# Fitting a minibinder to the helices of a hemerythrin domain

A tryptophan sits on one helix of our target, its broad indole ring among the tyrosines and charged side chains that make up the site. The target is a hemerythrin domain-containing protein from the Terrabacteria group, and its partner is an 86-residue minibinder. Every structure and binding outcome here is a computational prediction, with nothing measured.

The target sequence: MCEYCGCRRIPEIERLGREHESIVEIADEAYAQRDDRAARNALLDRLREALVPHAEREERGVFAEARRVGMGGWYVADLEDDHRRFKEVLDDPASLDVPAMVRLLEDLDRHIAIEEYEVFPAAVARFDEDQWNAIDARG

The starting design: NSKTEHMSIAEIIAELREQRAALAERLASLPDPESYKAASTRVMLEDVNEAIALLEKLAAQGKPMTEEERRRVDKILHYVDISLAN

Predicted complex (target, then binder):
Amino acid sequence: MCEYCGCRRIPEIERLGREHESIVEIADEAYAQRDDRAARNALLDRLREALVPHAEREERGVFAEARRVGMGGWYVADLEDDHRRFKEVLDDPASLDVPAMVRLLEDLDRHIAIEEYEVFPAAVARFDEDQWNAIDARG
Amino acid sequence: NSKTEHMSIAEIIAELREQRAALAERLASLPDPESYKAASTRVMLEDVNEAIALLEKLAAQGKPMTEEERRRVDKILHYVDISLAN
């Protein structure tokens, strides 16, 4: 997360950041277990279980508000495309060889970095208290 | 947010070459070539090399990037900077 903007002081951004940390921990363990196909695939299933509700929260909260006010441009559309791709790939973790899994995990790291270093700071800078309250109300 | 909107193709290639050198140095310095960090760095090197090859071809042809090509190069530049800074 960008340390300069105080993003973590916004409760929704703090929650999304904690979810990112949990997702990364599962991803790291899946890589560590890459040669144990059963353990790896169970971890990739857990990764999907964490990622789906997290992505839905981003899309109905920060991303929806960004779209409404014209913020983020192609980043938001690209990030939503990523969410669809991750969900599809993680529907069948057994189909991934190790190189394909590494590409998925790298794409996920890049995705999270763009959120934390571009989108979340832009939202913190641009959204007012009423917008954050509306996002919180959506859950 | 588009880093490349203010850069010539030659300037972008120079940035990517600096990133490539830094990624190669990182990869050479890692004690475990089987680590995730090493695997991730190799993926980034592939992406940077592909971007350089694309831009060198465009420069040789006198052609600009398409909008999609610009977005892809922007993403690589930005993400690799974040990775190298952290």

The binder presents its second and third helices to this site. Helix 2 and the loop before it meet target Y31, R34 and the stretch from V102 to R110. Helix 3 meets target W74, D78 and the stretch from E106 to E118. Each variant is built on the running best and compared with it, beginning with the starting design. Replacements always refer to the binder.

## 1. R71V + I82F

R71V + I82F scores far below the starting design. Both positions are on helix 3. Binder R71 lies against target W74, whereas the shorter valine finds no lasting partner. Phenylalanine keeps the isoleucine's contacts with target A113 and Y117, but nearby binder Y79 loses A113. Lost reach or crowding could be responsible, and this variant cannot separate them.

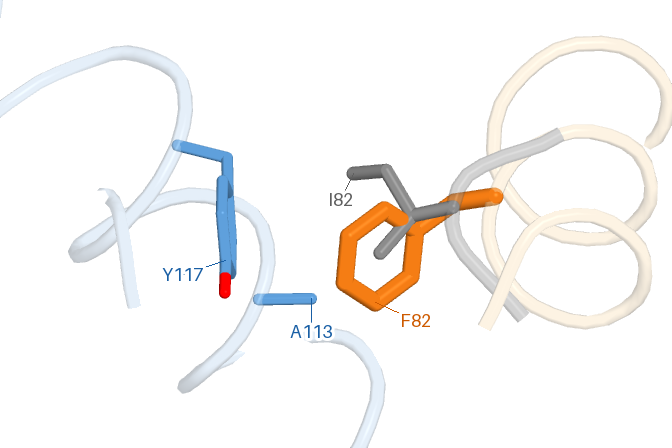
I82F is shown with the old side chain in gray, the new one in orange, and target A113 and Y117 in blue. In every panel, a dashed line is a polar contact in that particular model; the text counts only contacts that most of the models share.

## 2. V43F

V43F underperforms in silico by a wide margin. The valine on helix 2 nestles against target R103 and E106. With phenylalanine there, the model cannot place the binder reliably, so we have no new contacts to read. A reasonable inference is that the ring needs more room than this spot offers.

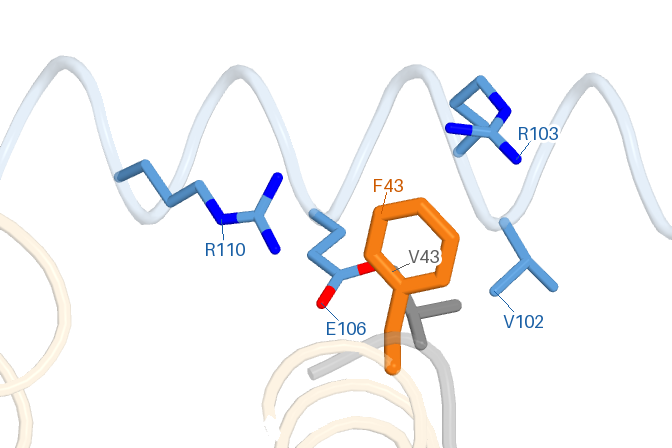
V43F is shown with target V102, R103, E106 and R110.

## 3. H78I

H78I outperforms the starting design in silico. The histidine on helix 3 touches target E118 and hydrogen-bonds to it. Isoleucine gives up the bond, stays against E118 and also meets target Y75, while binder K75 gains packing against target D78 and I114. A nonpolar side chain seems to suit the space between the tyrosine ring and the glutamate's carbon chain. We carry H78I forward in the running best.

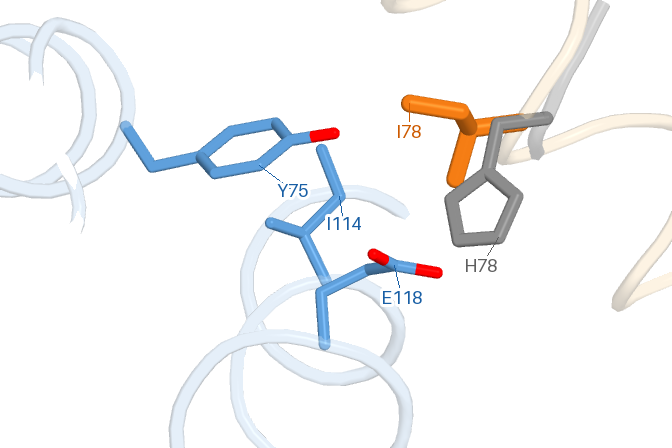
H78I appears among target Y75, I114 and E118.

## 4. K75N

K75N is expected to hurt binding. This helix 3 lysine lays its long chain against target W74, D78 and I114 and forms a salt bridge with D78. Asparagine, shorter and neutral, only grazes that area. Reach and charge are apparently worth having here, even with the positive target R110 close by.

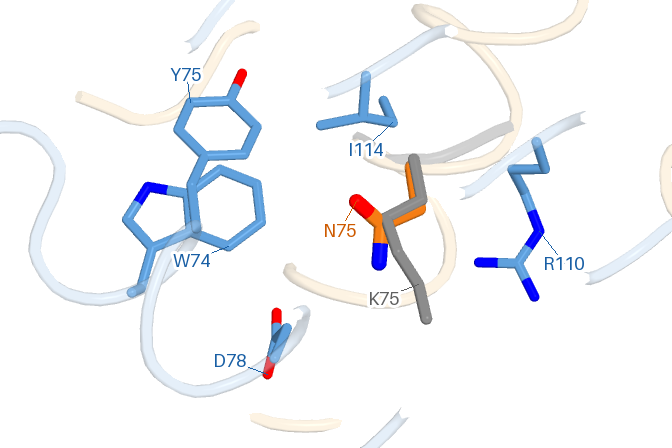
K75N is drawn with target W74, Y75, D78, R110 and I114.

## 5. M44F + R71Q

With M44F + R71Q, the design is far less likely to bind, by the model. In the running best, binder M44 on helix 2 rests against target E106, and binder R71 against target W74. The variant has no dependable predicted arrangement. A rigid ring may fit poorly where flexible methionine sits, but the loss of arginine could matter too.

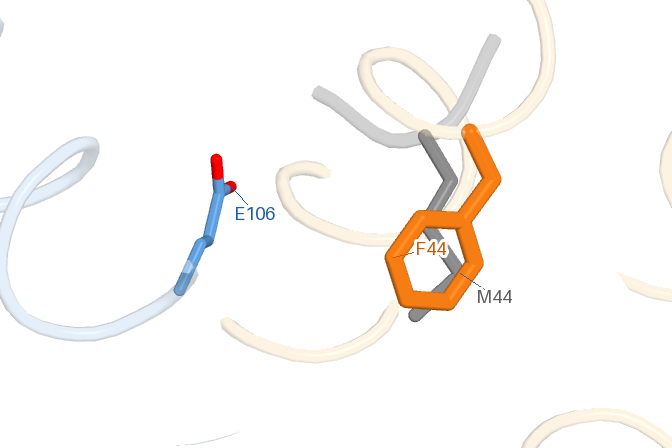
M44F is shown beside target E106.

## 6. V43R + E46L

V43R + E46L, both on helix 2, scores far below the running best. Arginine keeps the valine's contact with target E106 and adds salt bridges to target E106 and D107. Leucine finds no stable partner where glutamate brushes target R103. Farther away, binder E34 loses its salt bridge to target R34, and binder A39 leaves target Y31. The long arginine may gain its partners at the expense of the surrounding fit, though its effect is not isolated.

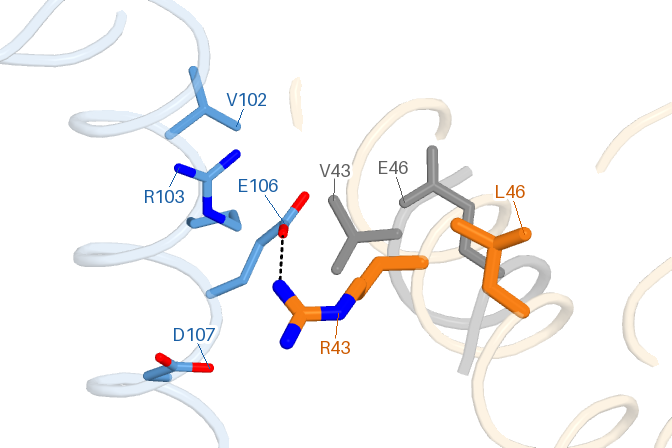
V43R + E46L appears with target V102, R103, E106 and D107.

## 7. A39L

A39L is expected to hurt considerably. The alanine on helix 2 sits against target Y31, and leucine reaches target V102 as well. However, binder E34 loses its backbone hydrogen bond and salt bridge to target R34, and binder Y36 loses a hydrogen bond to target E106. The extra bulk plausibly props this end of the interface apart.

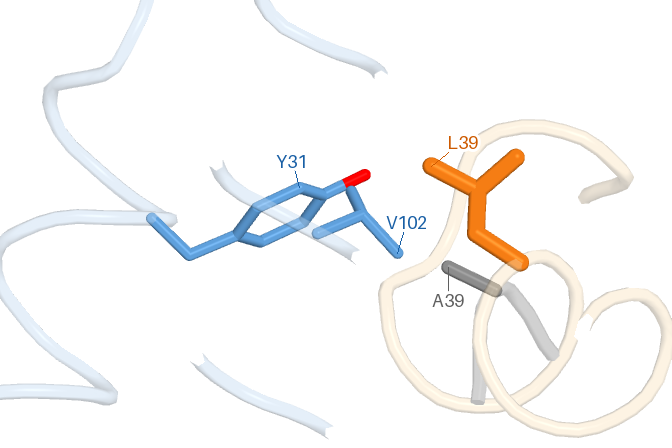
A39L is drawn with target Y31 and V102.

## 8. N86Q

N86Q scores about level with the running best and is not kept. At the binder's final residue, either amide hydrogen-bonds to target Y117. The end of a chain can presumably absorb an extra methylene group with little adjustment.

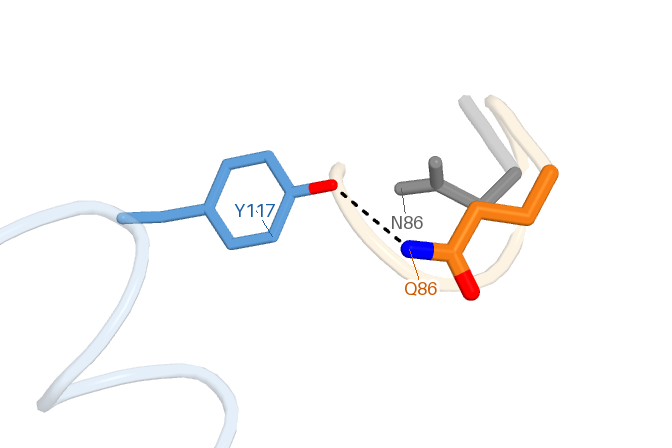
N86Q is shown next to target Y117.

## 9. I82L

I82L makes little difference in silico, so isoleucine stays. On helix 3, it touches target A113 and Y117, while leucine retains only Y117. Elsewhere, binder R71 gains a salt bridge to target D78 as binder K75 loses some packing. A nonpolar side chain of equal size seems to be tolerated.

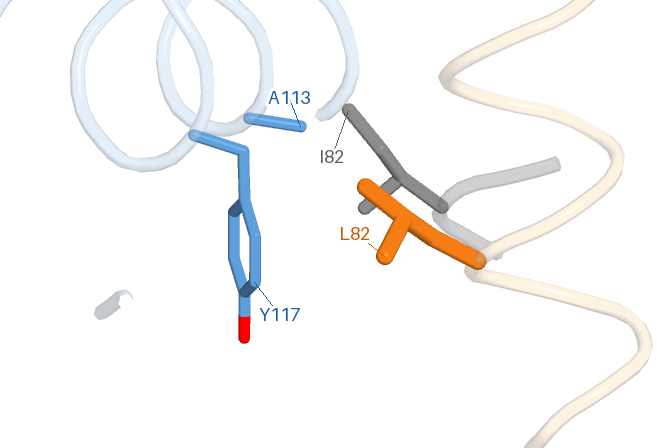
I82L appears beside target A113 and Y117.

## 10. I82F

I82F, now on its own, underperforms the running best in silico. Phenylalanine keeps target Y117 and loses target A113. Leucine does the same without penalty, so that loss alone cannot explain the result. The ring's size or shape is a likelier cause, which would also fit the first variant.

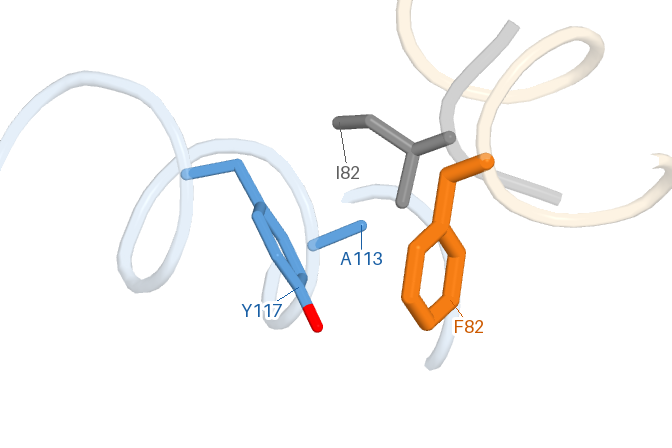
I82F is drawn with target A113 and Y117.

## 11. E34Q

E34Q leaves the design about as likely to bind, by the model, and is not adopted. This loop residue keeps its backbone hydrogen bonds to target Y31 and R34, while its salt bridge to R34 becomes a hydrogen bond. The negative charge appears dispensable as long as those polar contacts survive.

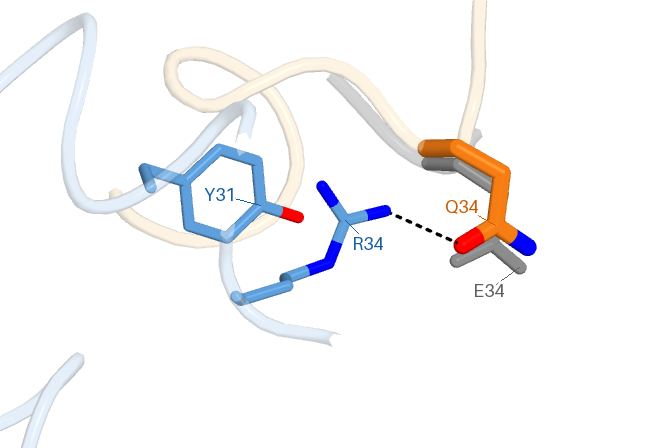
E34Q is shown with target Y31 and R34.

## 12. D47I

D47I scores much like the running best, which keeps its aspartate. That helix 2 residue forms salt bridges with target R103 and R110, whereas isoleucine merely skims target E106 and R110. Meanwhile, binder A39 gains contact with target V102, and binder V43 with target R103. Those gains may compensate, or the salt bridges may contribute less than we would assume.

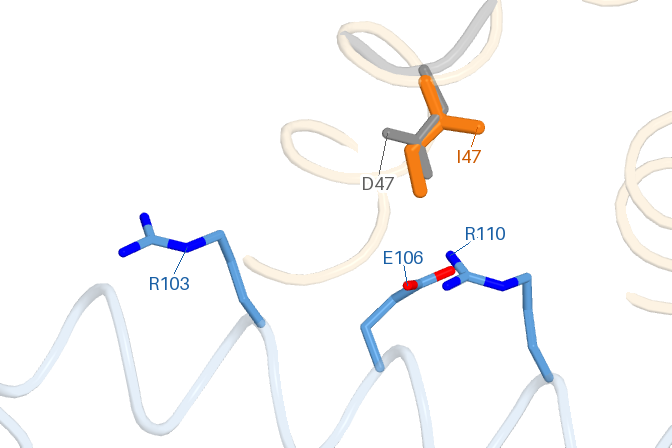
D47I appears among target R103, E106 and R110.

## 13. Y36K + M44Q

Y36K + M44Q, both on helix 2, scores above the running best. The tyrosine lies against target Y31, L105 and D109 and hydrogen-bonds to target L105, E106 and D109. Lysine keeps Y31 and forms salt bridges with target D28 and D109, placing a positive charge between acidic groups. Glutamine turns methionine's packing against target E106 into a hydrogen bond, a natural role for an amide facing a carboxylate.

Each replacement makes chemical sense, but neither is tested alone, so the credit belongs to the pair. Both join H78I in the running best.

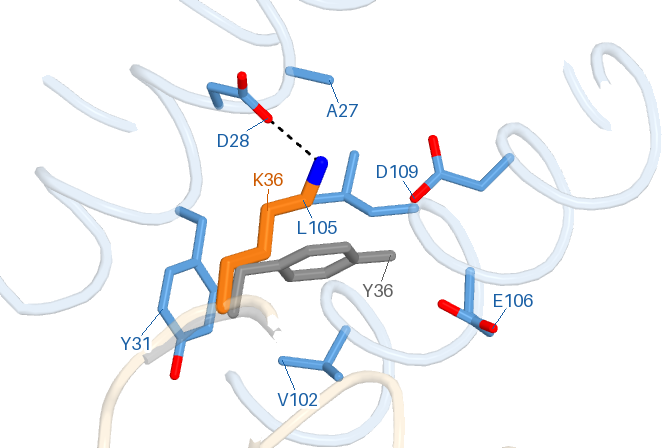
Y36K is shown with target A27, D28, Y31, V102, L105, E106 and D109.

## 14. A39E + K75P

A39E + K75P is less likely to bind than the running best, by the model. Glutamate keeps target Y31 and adds target V102, but binder S35 loses its backbone hydrogen bond to Y31. Proline retains only target W74, giving up the lysine's contacts with target D78, R110 and I114. It also lacks the backbone hydrogen that helps hold a helix together. Either replacement could contribute.

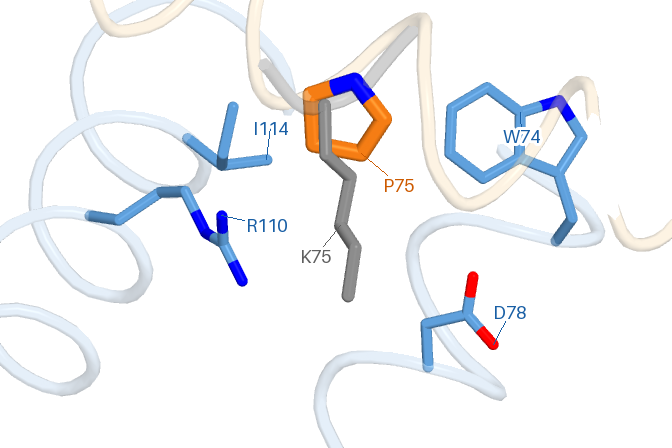
K75P is drawn with target W74, D78, R110 and I114.

## 15. A39F + D47L

A39F + D47L underperforms heavily in silico. The alanine touches target Y31 and the aspartate pairs with target R103 and R110, but the variant's placement is too uncertain to show new contacts. Since binder position 47 tolerates isoleucine and position 39 fares poorly with leucine, we can suspect the phenylalanine without proving it responsible.

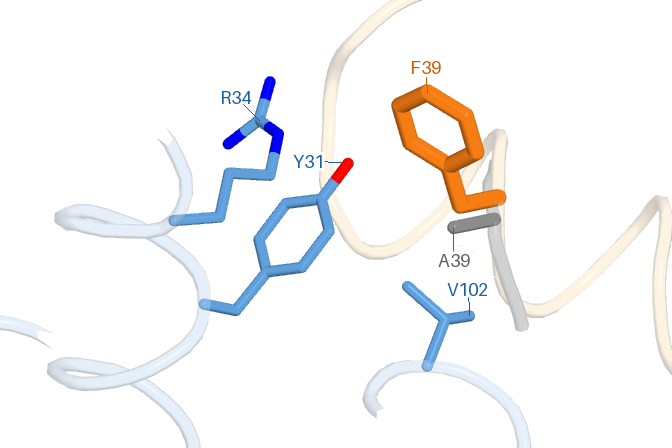
A39F appears with target Y31, R34 and V102.

## 16. N1E + S35E

N1E + S35E is expected neither to help nor to hurt, and is left behind. Binder N1 brushes target G72, W74 and Y75, and its replacement brushes only Y75. In the loop before helix 2, binder S35 has a backbone hydrogen bond with target Y31, which fades to a glancing contact with glutamate. These loop positions seem fairly forgiving.

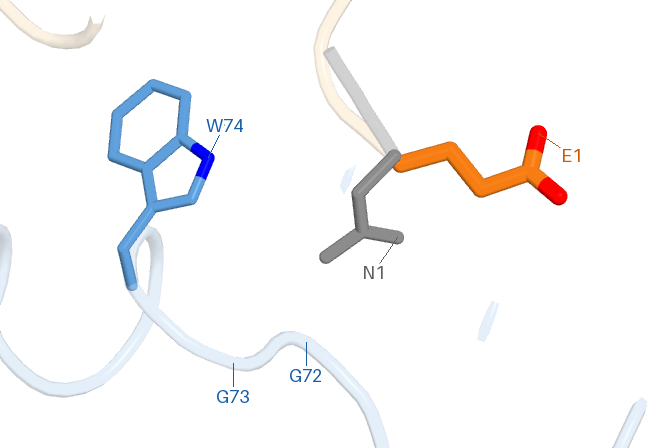
N1E is shown near target G72, G73 and W74.

## 17. E34Q + V43E

E34Q + V43E scores far below the running best. The binder settles in a different orientation, where glutamine no longer holds target Y31 or R34. In place of valine's packing against target E106, the new glutamate pairs with target R110 but approaches the negative target D109. Because E34Q alone is neutral in an earlier background, V43E is the likelier cause, perhaps through repulsion from this acidic stretch.

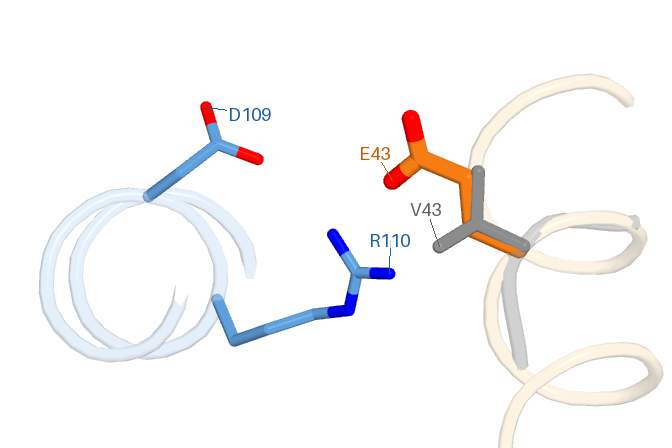
V43E is shown with target D109 and R110, with the old binder laid onto the new pose.

## The resulting design and what the target wants

The overall best is variant 13, which carries Y36K + M44Q + H78I. It scores far above the starting design, and its interface is predicted with confidence.

Its sequence: NSKTEHMSIAEIIAELREQRAALAERLASLPDPESKKAASTRVQLEDVNEAIALLEKLAAQGKPMTEEERRRVDKILIYVDISLAN

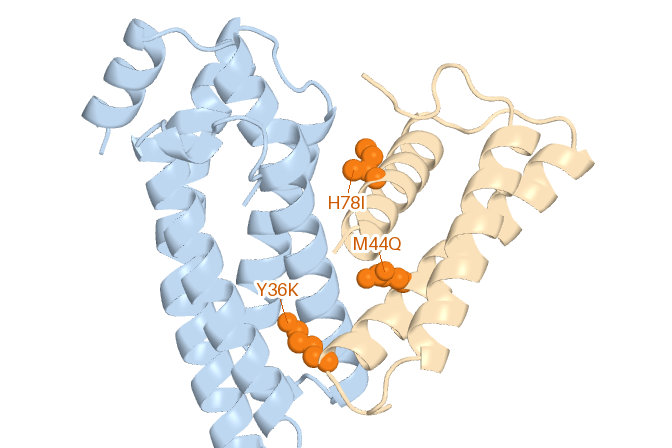
The whole final complex shows the target in pale blue and the binder in pale orange, with side chains that differ from the start as orange spheres.

Along binder helix 2, the predictions favor polar partners for the target's acids. Lysine at 36 reaches target D28 and D109, and glutamine at 44 joins binder S40 in hydrogen-bonding to target E106, though these replacements are supported only as a pair. Between them, compact side chains do best: alanine at 39 against target Y31 and valine at 43 against target E106. The preceding loop holds target Y31 and R34 through backbone hydrogen bonds.

Along helix 3, the predictions favor a long, positive side chain at 75 for target W74 and D78, isoleucine at 78 for target Y75 and E118, and isoleucine or leucine at 82 for target Y117. Binder Y79 spans target E106, D109, R110 and A113 but is never varied. Binder R71 covers target W74 and is replaced only alongside other residues, so its own importance remains uncertain.

The model allows some freedom at the binder's ends and at 35, and tolerates losing the charge at 34 or at 47. It disfavors larger or charged side chains at 39 and 43, asparagine and probably proline at 75, and phenylalanine at 82. Against this target, an added contact is expected to help only if the surrounding interface can stay in place.